The target is [ribosomal protein bS18]-alanine N-acetyltransferase from Erysipelothrix, or possibly one domain of it: MIRKATQNDLSEIVSIDQMTLTSHWTEKQYLSELSIENGLMYVIEVENYICGFFSLRILDDTCDLLQIAVHQDFQSRGYGNMLMNHLCKVAINYEIKNIFLEVEENNRKALQFYLKYNFEEISIRKNYYGINRNAVVMRKVL

The starting design is a 77-residue minibinder: MEKFNVKLWVYYEDKDGIYKLVKKIDLKGKSDDEVEKFIKDYAEEQGKSSSGSMNQPLRRFEVDDLQIYWRLFPLRQ

Structure prediction before any mutation:
């Protein structure tokens, strides 16, 4: 079900990114994360389809949740919860104390999702995503 | 302008194409512009072009075999 991503998954990951996220990465950027020491990427595979993914970068006793998404046709079936639970399990196995992320201020669905998982707002980055598109910086303490 | 404490992670690509962490740098009380200047100056000190690919939203700068990744923290009250 949930497994580490490989290079063969990247076209599907990019497709999900393009259809679901507001801060897009290129295939080259996803490939780069697969090539980073302590970069971790996981996919959720259902019936031979990639239905979602997340990308983490481990940085000392912290990590950044860089991207997390569920394919549009598979949303609202609990796959987002499964990805979040798995990434927290991975973080705990790496003895991570804090998980950080940025999310667009107006992305209310994502904000509520992160609040549900005990992420807390720690700052706001003005114009981070463009003029008048602010980011909320959030942290989860493990 | 708004100031931050900053952690930077410096990576170099090895012969196998894997970026390995080689250095951590802490900066205190820096604006976005000061962080960008530091990164570009650092790249020049490493013999790289300061005109590499700067991506502020992804918090990374890339040139040749060098990647610098950073995280900003609010100044603690």
């Amino acid at each position: 079900m949930i497994r580490k991503a490989t290079q063969n998954d990247l076209s599907e990951i990019v497709s999900i990114d393009q259809m679901t996220l507001t801060s897009h990465w290129t295939e080259k950027q996803y490939l780069s994360e697969l090539s980073i020491e302590n970069g971790l990427m996981y996919v959720i595979e259902v019936e031979n389809y990639i239905c979602g993914f997340f990308s983490l970068r481990i940085l000392d006793d912290t990590c950044d949740l860089l991207q997390i998404a569920v394919h549009q046709d598979f949303q609202s079936r609990g796959y987002g919860n499964m990805l979040m639970n798995h990434l927290c399990k991975v973080a705990i196995n790496y003895e991570i104390k804090n998980i950080f992320l940025e999310v667009e201020e107006n992305n209310r669905k994502a904000l509520q999702f992160y609040l549900k998982y005990n992420f807390e707002e720690i700052s706001i980055r003005k114009n981070y995503y463009g003029i008048n598109r602010n980011a909320v910086v959030m942290r989860k303490v493990l | 302008m708004e100031k931050f404490n900053v952690k930077l992670w410096v990576y170099y690509e090895d012969k196998d194409g894997i970026y390995k962490l080689v250095k951590k740098i802490d900066l205190k009380g820096k604006s976005d512009d000061e962080v960008e200047k530091f990164i570009k100056d650092y790249a020049e000190e490493q013999g790289k072009s300061s005109s590499g690919s700067m991506n502020q939203p992804l918090r990374r700068f890339e040139v040749d075999d060098l990647q610098i990744y950073w995280r900003l923290f609010p100044l603690r009250q």

The site on the target includes a helix and nearby loops (W25, Q29 and S32 through E37), the region from R57 to L66, strand residues F100 and E102, and a stretch from S123 to Y129. The binder meets it mostly with strands and loops.

Each candidate mutates the binder and is compared with the best design so far. All structures and effects here are computed, and none is measured in an experiment.

## Loop position 57

Binder P57 sits in a loop and makes a backbone hydrogen bond to target Y128. Is P57I predicted to bind more weakly than the starting design, or more strongly? More strongly, the prediction says.

Isoleucine keeps that bond and also packs against target Y128 and Y129, although binder L72 eases off target R125. A branched hydrocarbon suits aromatic rings, which probably explains the gain. P57I is carried forward.

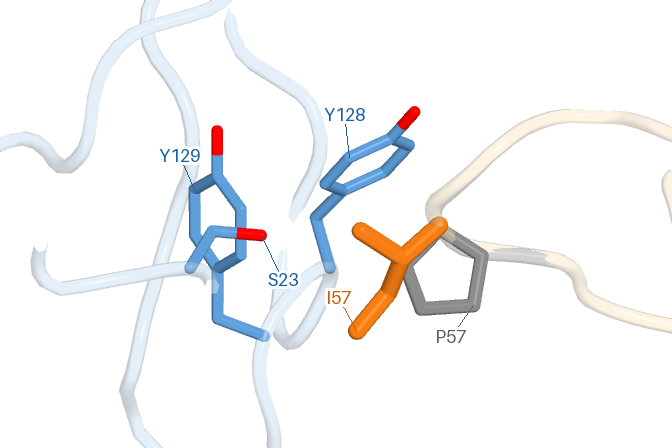
P57I beside target S23, Y128 and Y129, with the old side chain gray, the new one orange and target residues blue. Throughout, dashed lines are the polar contacts of just the one model drawn; only those that persist from model to model count as bonds in the text.

## Strand position 71

Binder R71 hydrogen-bonds to target T62, forms a salt bridge with D64 and rests on F100. What is the verdict on R71F? Highly detrimental, by prediction.

No reliable pose emerges, so there are no new contacts to inspect. Phenylalanine cannot hydrogen-bond to the target's hydroxyl or carboxylate, a likely reason for the loss.

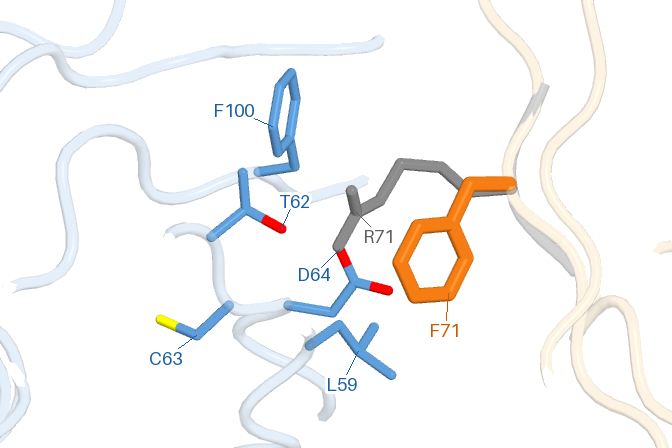
R71F laid onto the earlier pose, near target L59, T62, D64 and F100.

## Positions 24, 59 and 71

Binder K24 pairs with target D60. Binder R59 forms salt bridges with target D64 and E102 and a hydrogen bond to Y128, while binder R71 also reaches target D64. If we introduce K24M/R59I/R71K, should the binder improve? No, expect a steep decline.

The placement of the binder becomes uncertain. Removing positive charges that face acidic residues is a plausible cause, though the three mutations cannot be separated here.

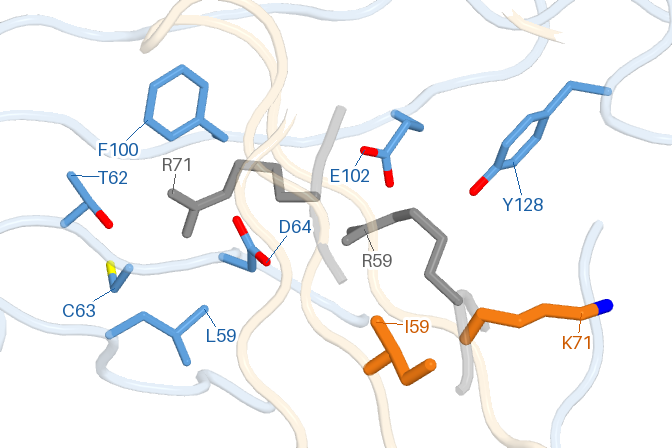
R71K and R59I laid onto the earlier pose, near target T62, D64, F100, E102 and Y128.

## Positions 16, 58 and 71

Binder D16 has no lasting contact, L58 lies against target W25 and Q29, and binder R71 holds target T62 and D64. What does D16E/L58H/R71Q do to the predicted strength of the complex? Nothing notable.

E16 stays out of contact. H58 still packs on target W25 and hydrogen-bonds to S23 and Q29. Binder Q71 hydrogen-bonds to target T62 and D64 and packs on L59, so a neutral amide seems able to stand in for arginine. None of these is kept.

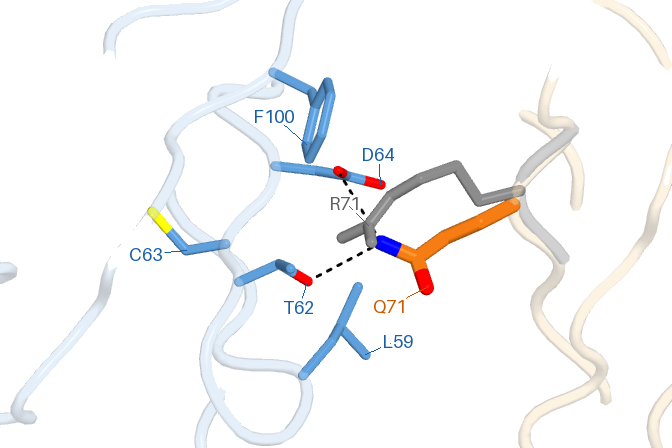
R71Q among target L59, T62, C63, D64 and F100.

## Positions 57, 60 and 76

Binder I57 leans on target Y128 and Y129. Binder R60 forms a salt bridge with target E33, close to the like-charged target R57, and binder R76 has no steady partner. Would I57K/R60I/R76E be expected to bind more weakly or more strongly? Much more weakly, by prediction.

K57 keeps the backbone bond and its contact with target Y129 but stops packing on Y128. Binder I60 loses the salt bridge, E76 remains unpaired, and F73 leaves target F100. Any of these losses could contribute.

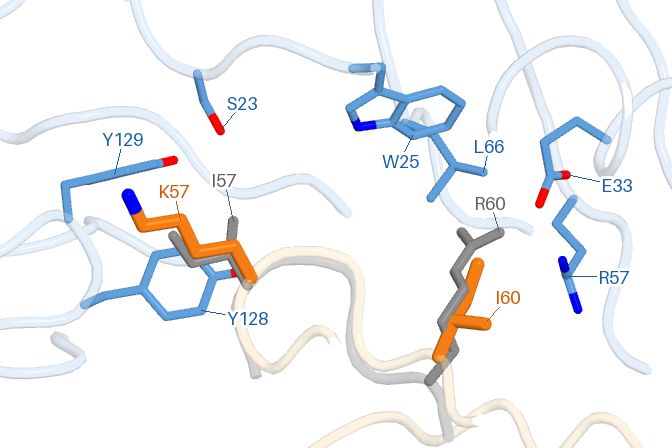
I57K and R60I with target residues including E33, R57, Y128 and Y129.

## Strand position 59

Binder R59 links target D64, E102 and Y128. How does R59M fare? The predicted effect is severely detrimental.

The model finds no convincing pose. Methionine is long and flexible like arginine but has no charge and cannot donate those hydrogen bonds, suggesting that shape alone does not satisfy this acidic patch.

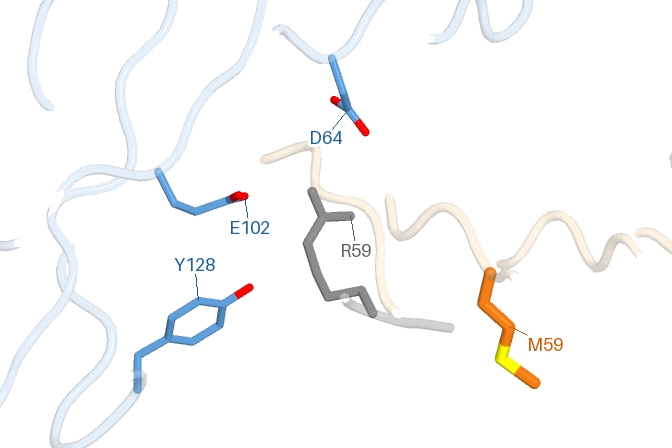
R59M laid onto the earlier pose, beside target D64, E102 and Y128.

## Positions 24, 58 and 62

Binder K24 pairs with target D60, binder L58 covers target W25 and Q29, and binder E62 only brushes target S32. Should K24R/L58A/E62R improve the binder? No, a large decline is expected.

R24 preserves the salt bridge, and R62 makes only glancing contacts. A58 no longer reaches target W25 or Q29. That lost packing is the clearest suspect, although it is not tested alone.

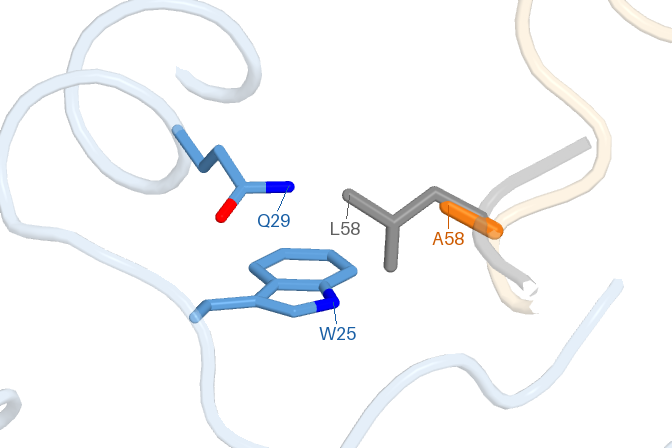
L58A next to target W25 and Q29.

## Strand position 17

Binder G17, in the second strand, just grazes target S35. What does G17K do to the complex? It is predicted to weaken it greatly.

Lysine finds no steady partner, and the contacts do not explain so large a drop. Glycine may permit a backbone shape that residues with side chains adopt less easily.

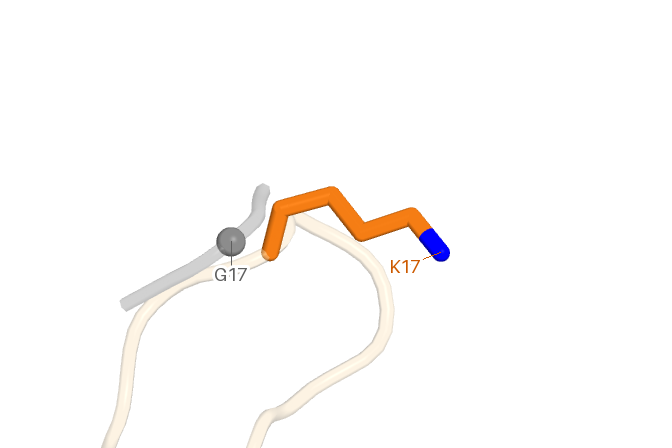
G17K with the old binder laid onto the new pose, and no target residue close enough to draw.

## Positions 2, 21 and 58

Binder E2 scarcely meets target I124, binder L21 makes a backbone hydrogen bond to target E37, and binder L58 sits on target W25 and Q29. Is E2Y/L21V/L58F predicted to bind more weakly or more strongly? More weakly, as modelled.

Y2 reaches target K126, and F58 packs on target S23, H24 and W25 but leaves Q29. Binder V21 loses the bond to target E37. The added aromatic contacts apparently fail to repay what is lost.

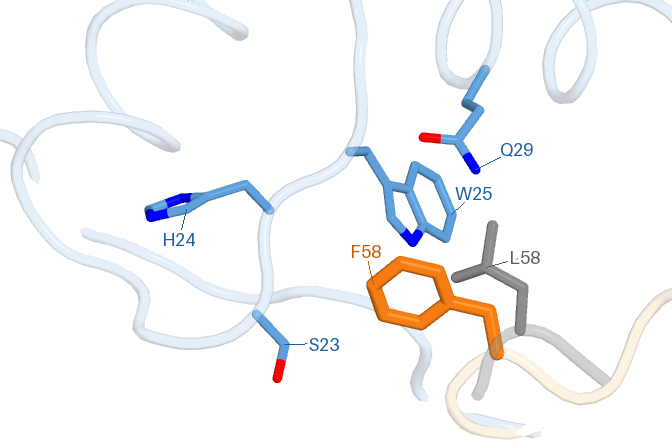
L58F beside target S23, H24, W25 and Q29.

## Positions 17, 19 and 71

Binder G17 lies near target S35. Binder Y19 pairs its backbone with target S35 and E37 and packs on I36, while binder R71 bonds to target T62 and D64. The verdict on G17Q/Y19H/R71N? Strongly detrimental, in the prediction.

Q17 has no stable contact. H19 stays on target I36 but loses the backbone pairing, and N71 hardly reaches target L59 or D64. Asparagine, one carbon shorter than glutamine, may be too short, though all three mutations could share the blame.

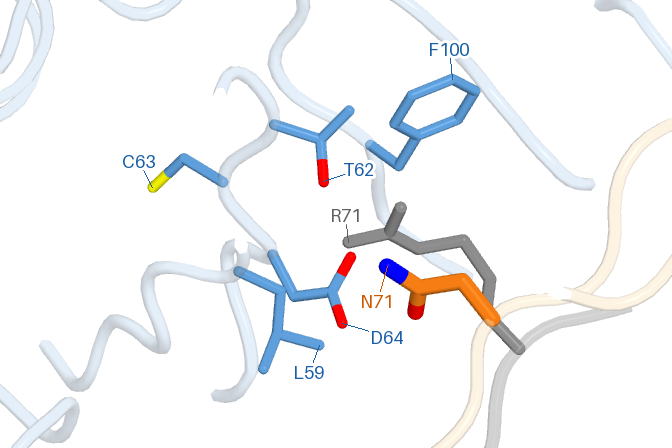
R71N among target L59, T62, C63, D64 and F100.

## Strand position 72

Binder L72 makes only faint contact with target R125. If we introduce L72Q, should we expect an improvement? No, expect no meaningful change.

Glutamine gains a hydrogen bond to target R125. That bond may be worth little more than the ones both residues could make with water. Leucine stays.

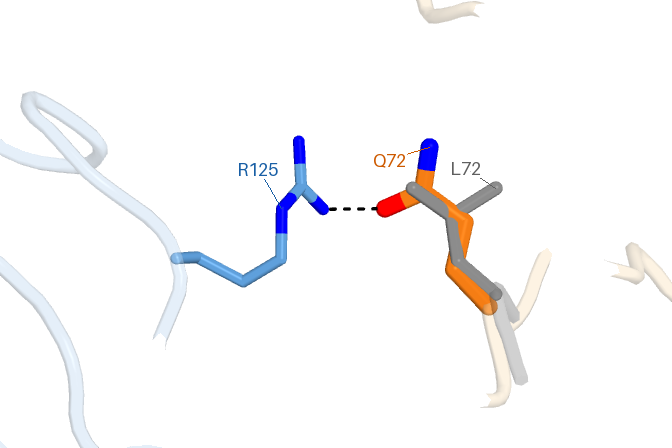
L72Q next to target R125.

## Positions 18, 57 and 60

Binder I18 rests on target S35, binder I57 on target Y128 and Y129, and binder R60 pairs with target E33. What does I18K/I57Y/R60W do to the complex? It weakens it sharply, by prediction.

Y57 keeps the old contacts and adds target S23, while W60 spreads over target W25, Q29, E33 and R57. However, the salt bridge is gone, K18 largely withdraws from target S35, and binder K20 leaves target E37. Broader packing does not appear to compensate.

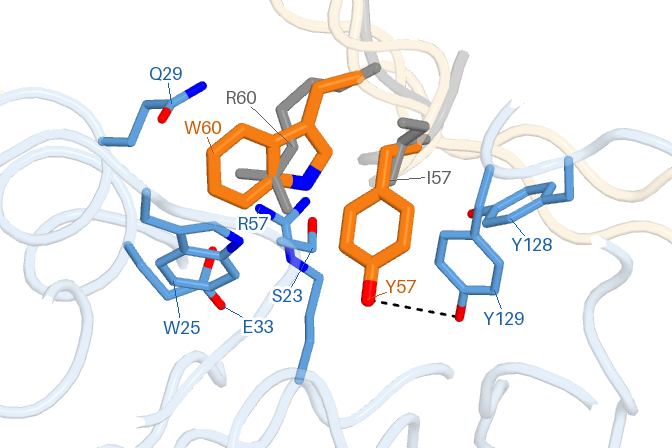
I57Y and R60W with target residues including W25, Q29, E33, R57, Y128 and Y129.

## Charge at position 59

Binder R59 pairs with target D64 and E102 and hydrogen-bonds to Y128. Would R59E be expected to bind more weakly or more strongly? Far more weakly, the prediction says.

Glutamate finds a salt bridge with target R125 and packs on Y128, but it gives up the original bridges and puts negative charge beside E102. Together with R59M, this suggests that the position needs a positive charge.

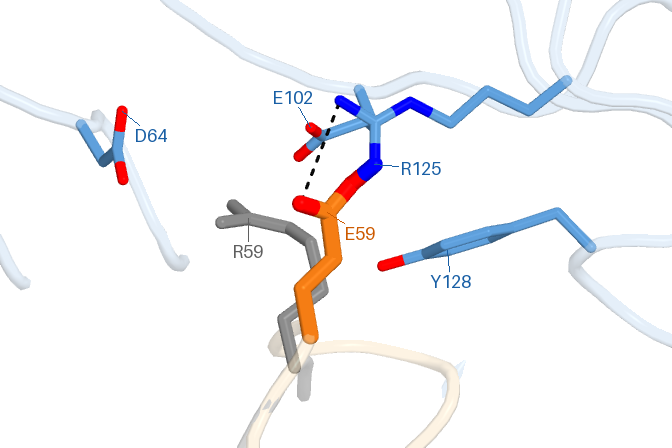
R59E among target D64, E102, R125 and Y128.

## Positions 2, 71 and 76

Binder E2 skims target I124, binder R71 engages target T62, D64 and F100, and binder R76 has no regular partner. What is the verdict on E2Q/R71Q/R76D? Beneficial, according to the prediction.

Q2 hydrogen-bonds to the backbone of target I124. Binder Q71 again bonds to target T62 and D64 and packs on L59, while D76 stays unengaged. Elsewhere, binder W9 gains contact with target D60, and binder L72 with target R125. The new bond at position 2 may help, but no mutation is isolated. All three join P57I in the best design so far.

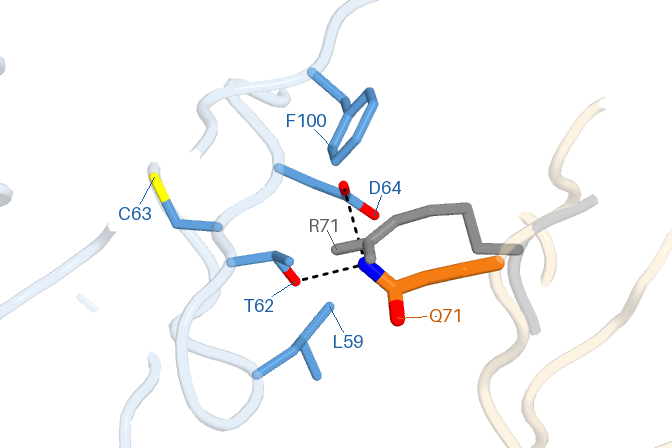
R71Q with target L59, T62, C63, D64 and F100.

## Positions 17, 60 and 72

Binder G17 is close to target S35, and binder R60 now bonds to target S32 as well as E33. Binder L72 packs on target R125 and makes a backbone hydrogen bond to it. Should G17A/R60D/L72P improve the binder? No, expect a major decline.

A17 and binder D60 hold no steady contacts, P72 nearly loses target R125, and binder I57 loses its bond to target Y128. Aspartate is a poor partner for target E33, and proline lacks a backbone NH and disrupts strands, so several causes are plausible.

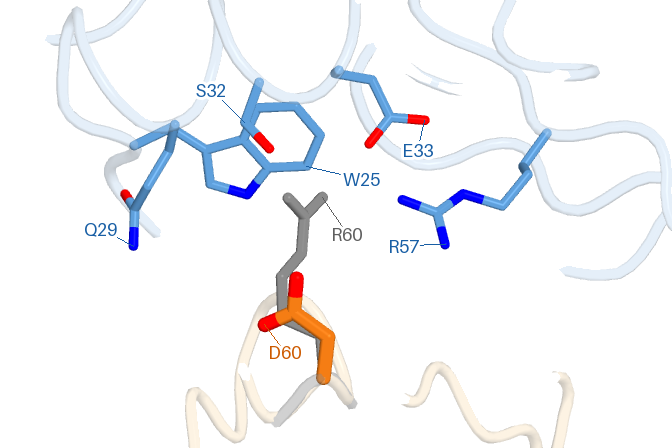
R60D near target W25, Q29, S32, E33 and R57.

## Strand position 67

Binder Q67 hydrogen-bonds to target R57. What does Q67H do to the computed strength of the complex? It is predicted to weaken it a great deal.

Histidine makes no lasting contact and the pose shifts. Binder Y19 loses its backbone pairing with target S35 and E37, and binder K20 also leaves E37. Glutamine's flexible amide may help hold the binder in register in a way the ring cannot.

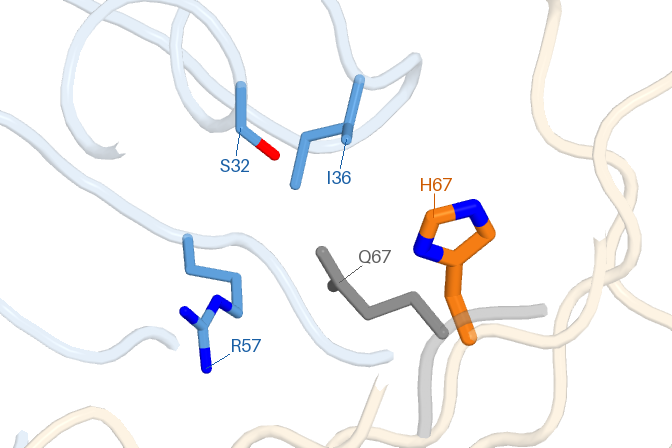
Q67H beside target S32, I36 and R57.

## Strand position 9

Binder W9 packs against target L59 and D60. Would W9Y be expected to bind more weakly or more strongly? Probably neither, as the two are predicted to be about equal.

Tyrosine loses target D60 but still covers L59, so the smaller aromatic ring seems sufficient. Tryptophan is retained.

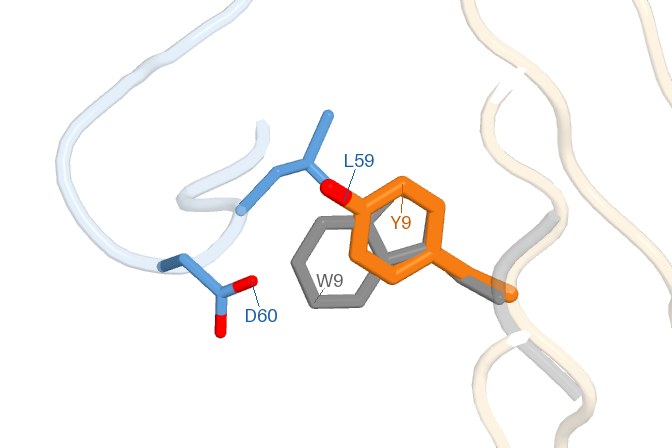
W9Y next to target L59 and D60.

## Positions 19, 58 and 71

Binder Y19 lies along target S35 to E37, binder L58 covers target W25 and Q29, and binder Q71 meets target L59, T62 and D64. How does Y19T/L58A/Q71N fare? It is predicted to be very detrimental.

No trustworthy pose remains. Each mutation shortens a side chain at the interface, which probably removes support from several patches at once.

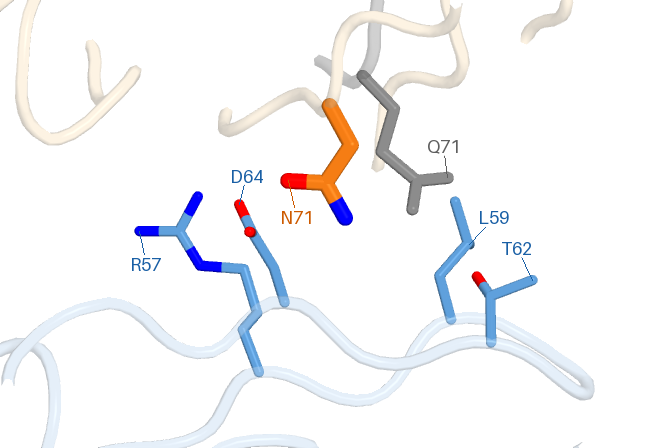
Q71N near target R57, L59, T62 and D64.

## What this target wants

The best design overall carries E2Q/P57I/R71Q/R76D. It is predicted to bind far better than the start, with a confidently modelled interface: MQKFNVKLWVYYEDKDGIYKLVKKIDLKGKSDDEVEKFIKDYAEEQGKSSSGSMNQILRRFEVDDLQIYWQLFPLDQ

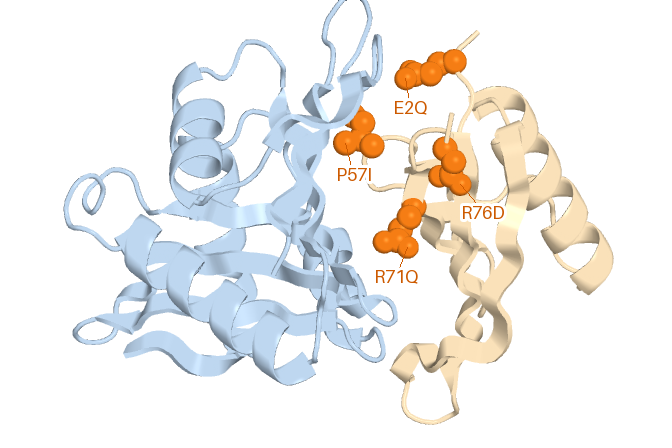
The final complex, with the target pale blue, the binder pale orange and side chains that differ from the start as orange spheres.

The predictions favor arginine at binder position 59, facing target D64 and E102, and glutamine at 67, facing target R57. Position 71 suits a polar side chain long enough to bond to target T62 and D64, such as glutamine or arginine. Arginine at 60, opposite target E33, also looks worth keeping, although it is only ever replaced alongside other mutations.

For packing, they favor isoleucine at binder position 57 against target Y128 and Y129, and tryptophan or tyrosine at 9 over target L59. Less directly, they support leucine or histidine at 58 against target W25, and an intact backbone pairing between binder Y19 and target S35 and E37. Position 72 accepts leucine or glutamine.

The predictions argue against neutralizing or reversing the charge at binder position 59, placing phenylalanine at 71 or histidine at 67, and replacing G17, which may matter for backbone shape. Larger aromatics and extra hydrogen bonds bring no assured benefit, especially when they come at the cost of existing polar contacts.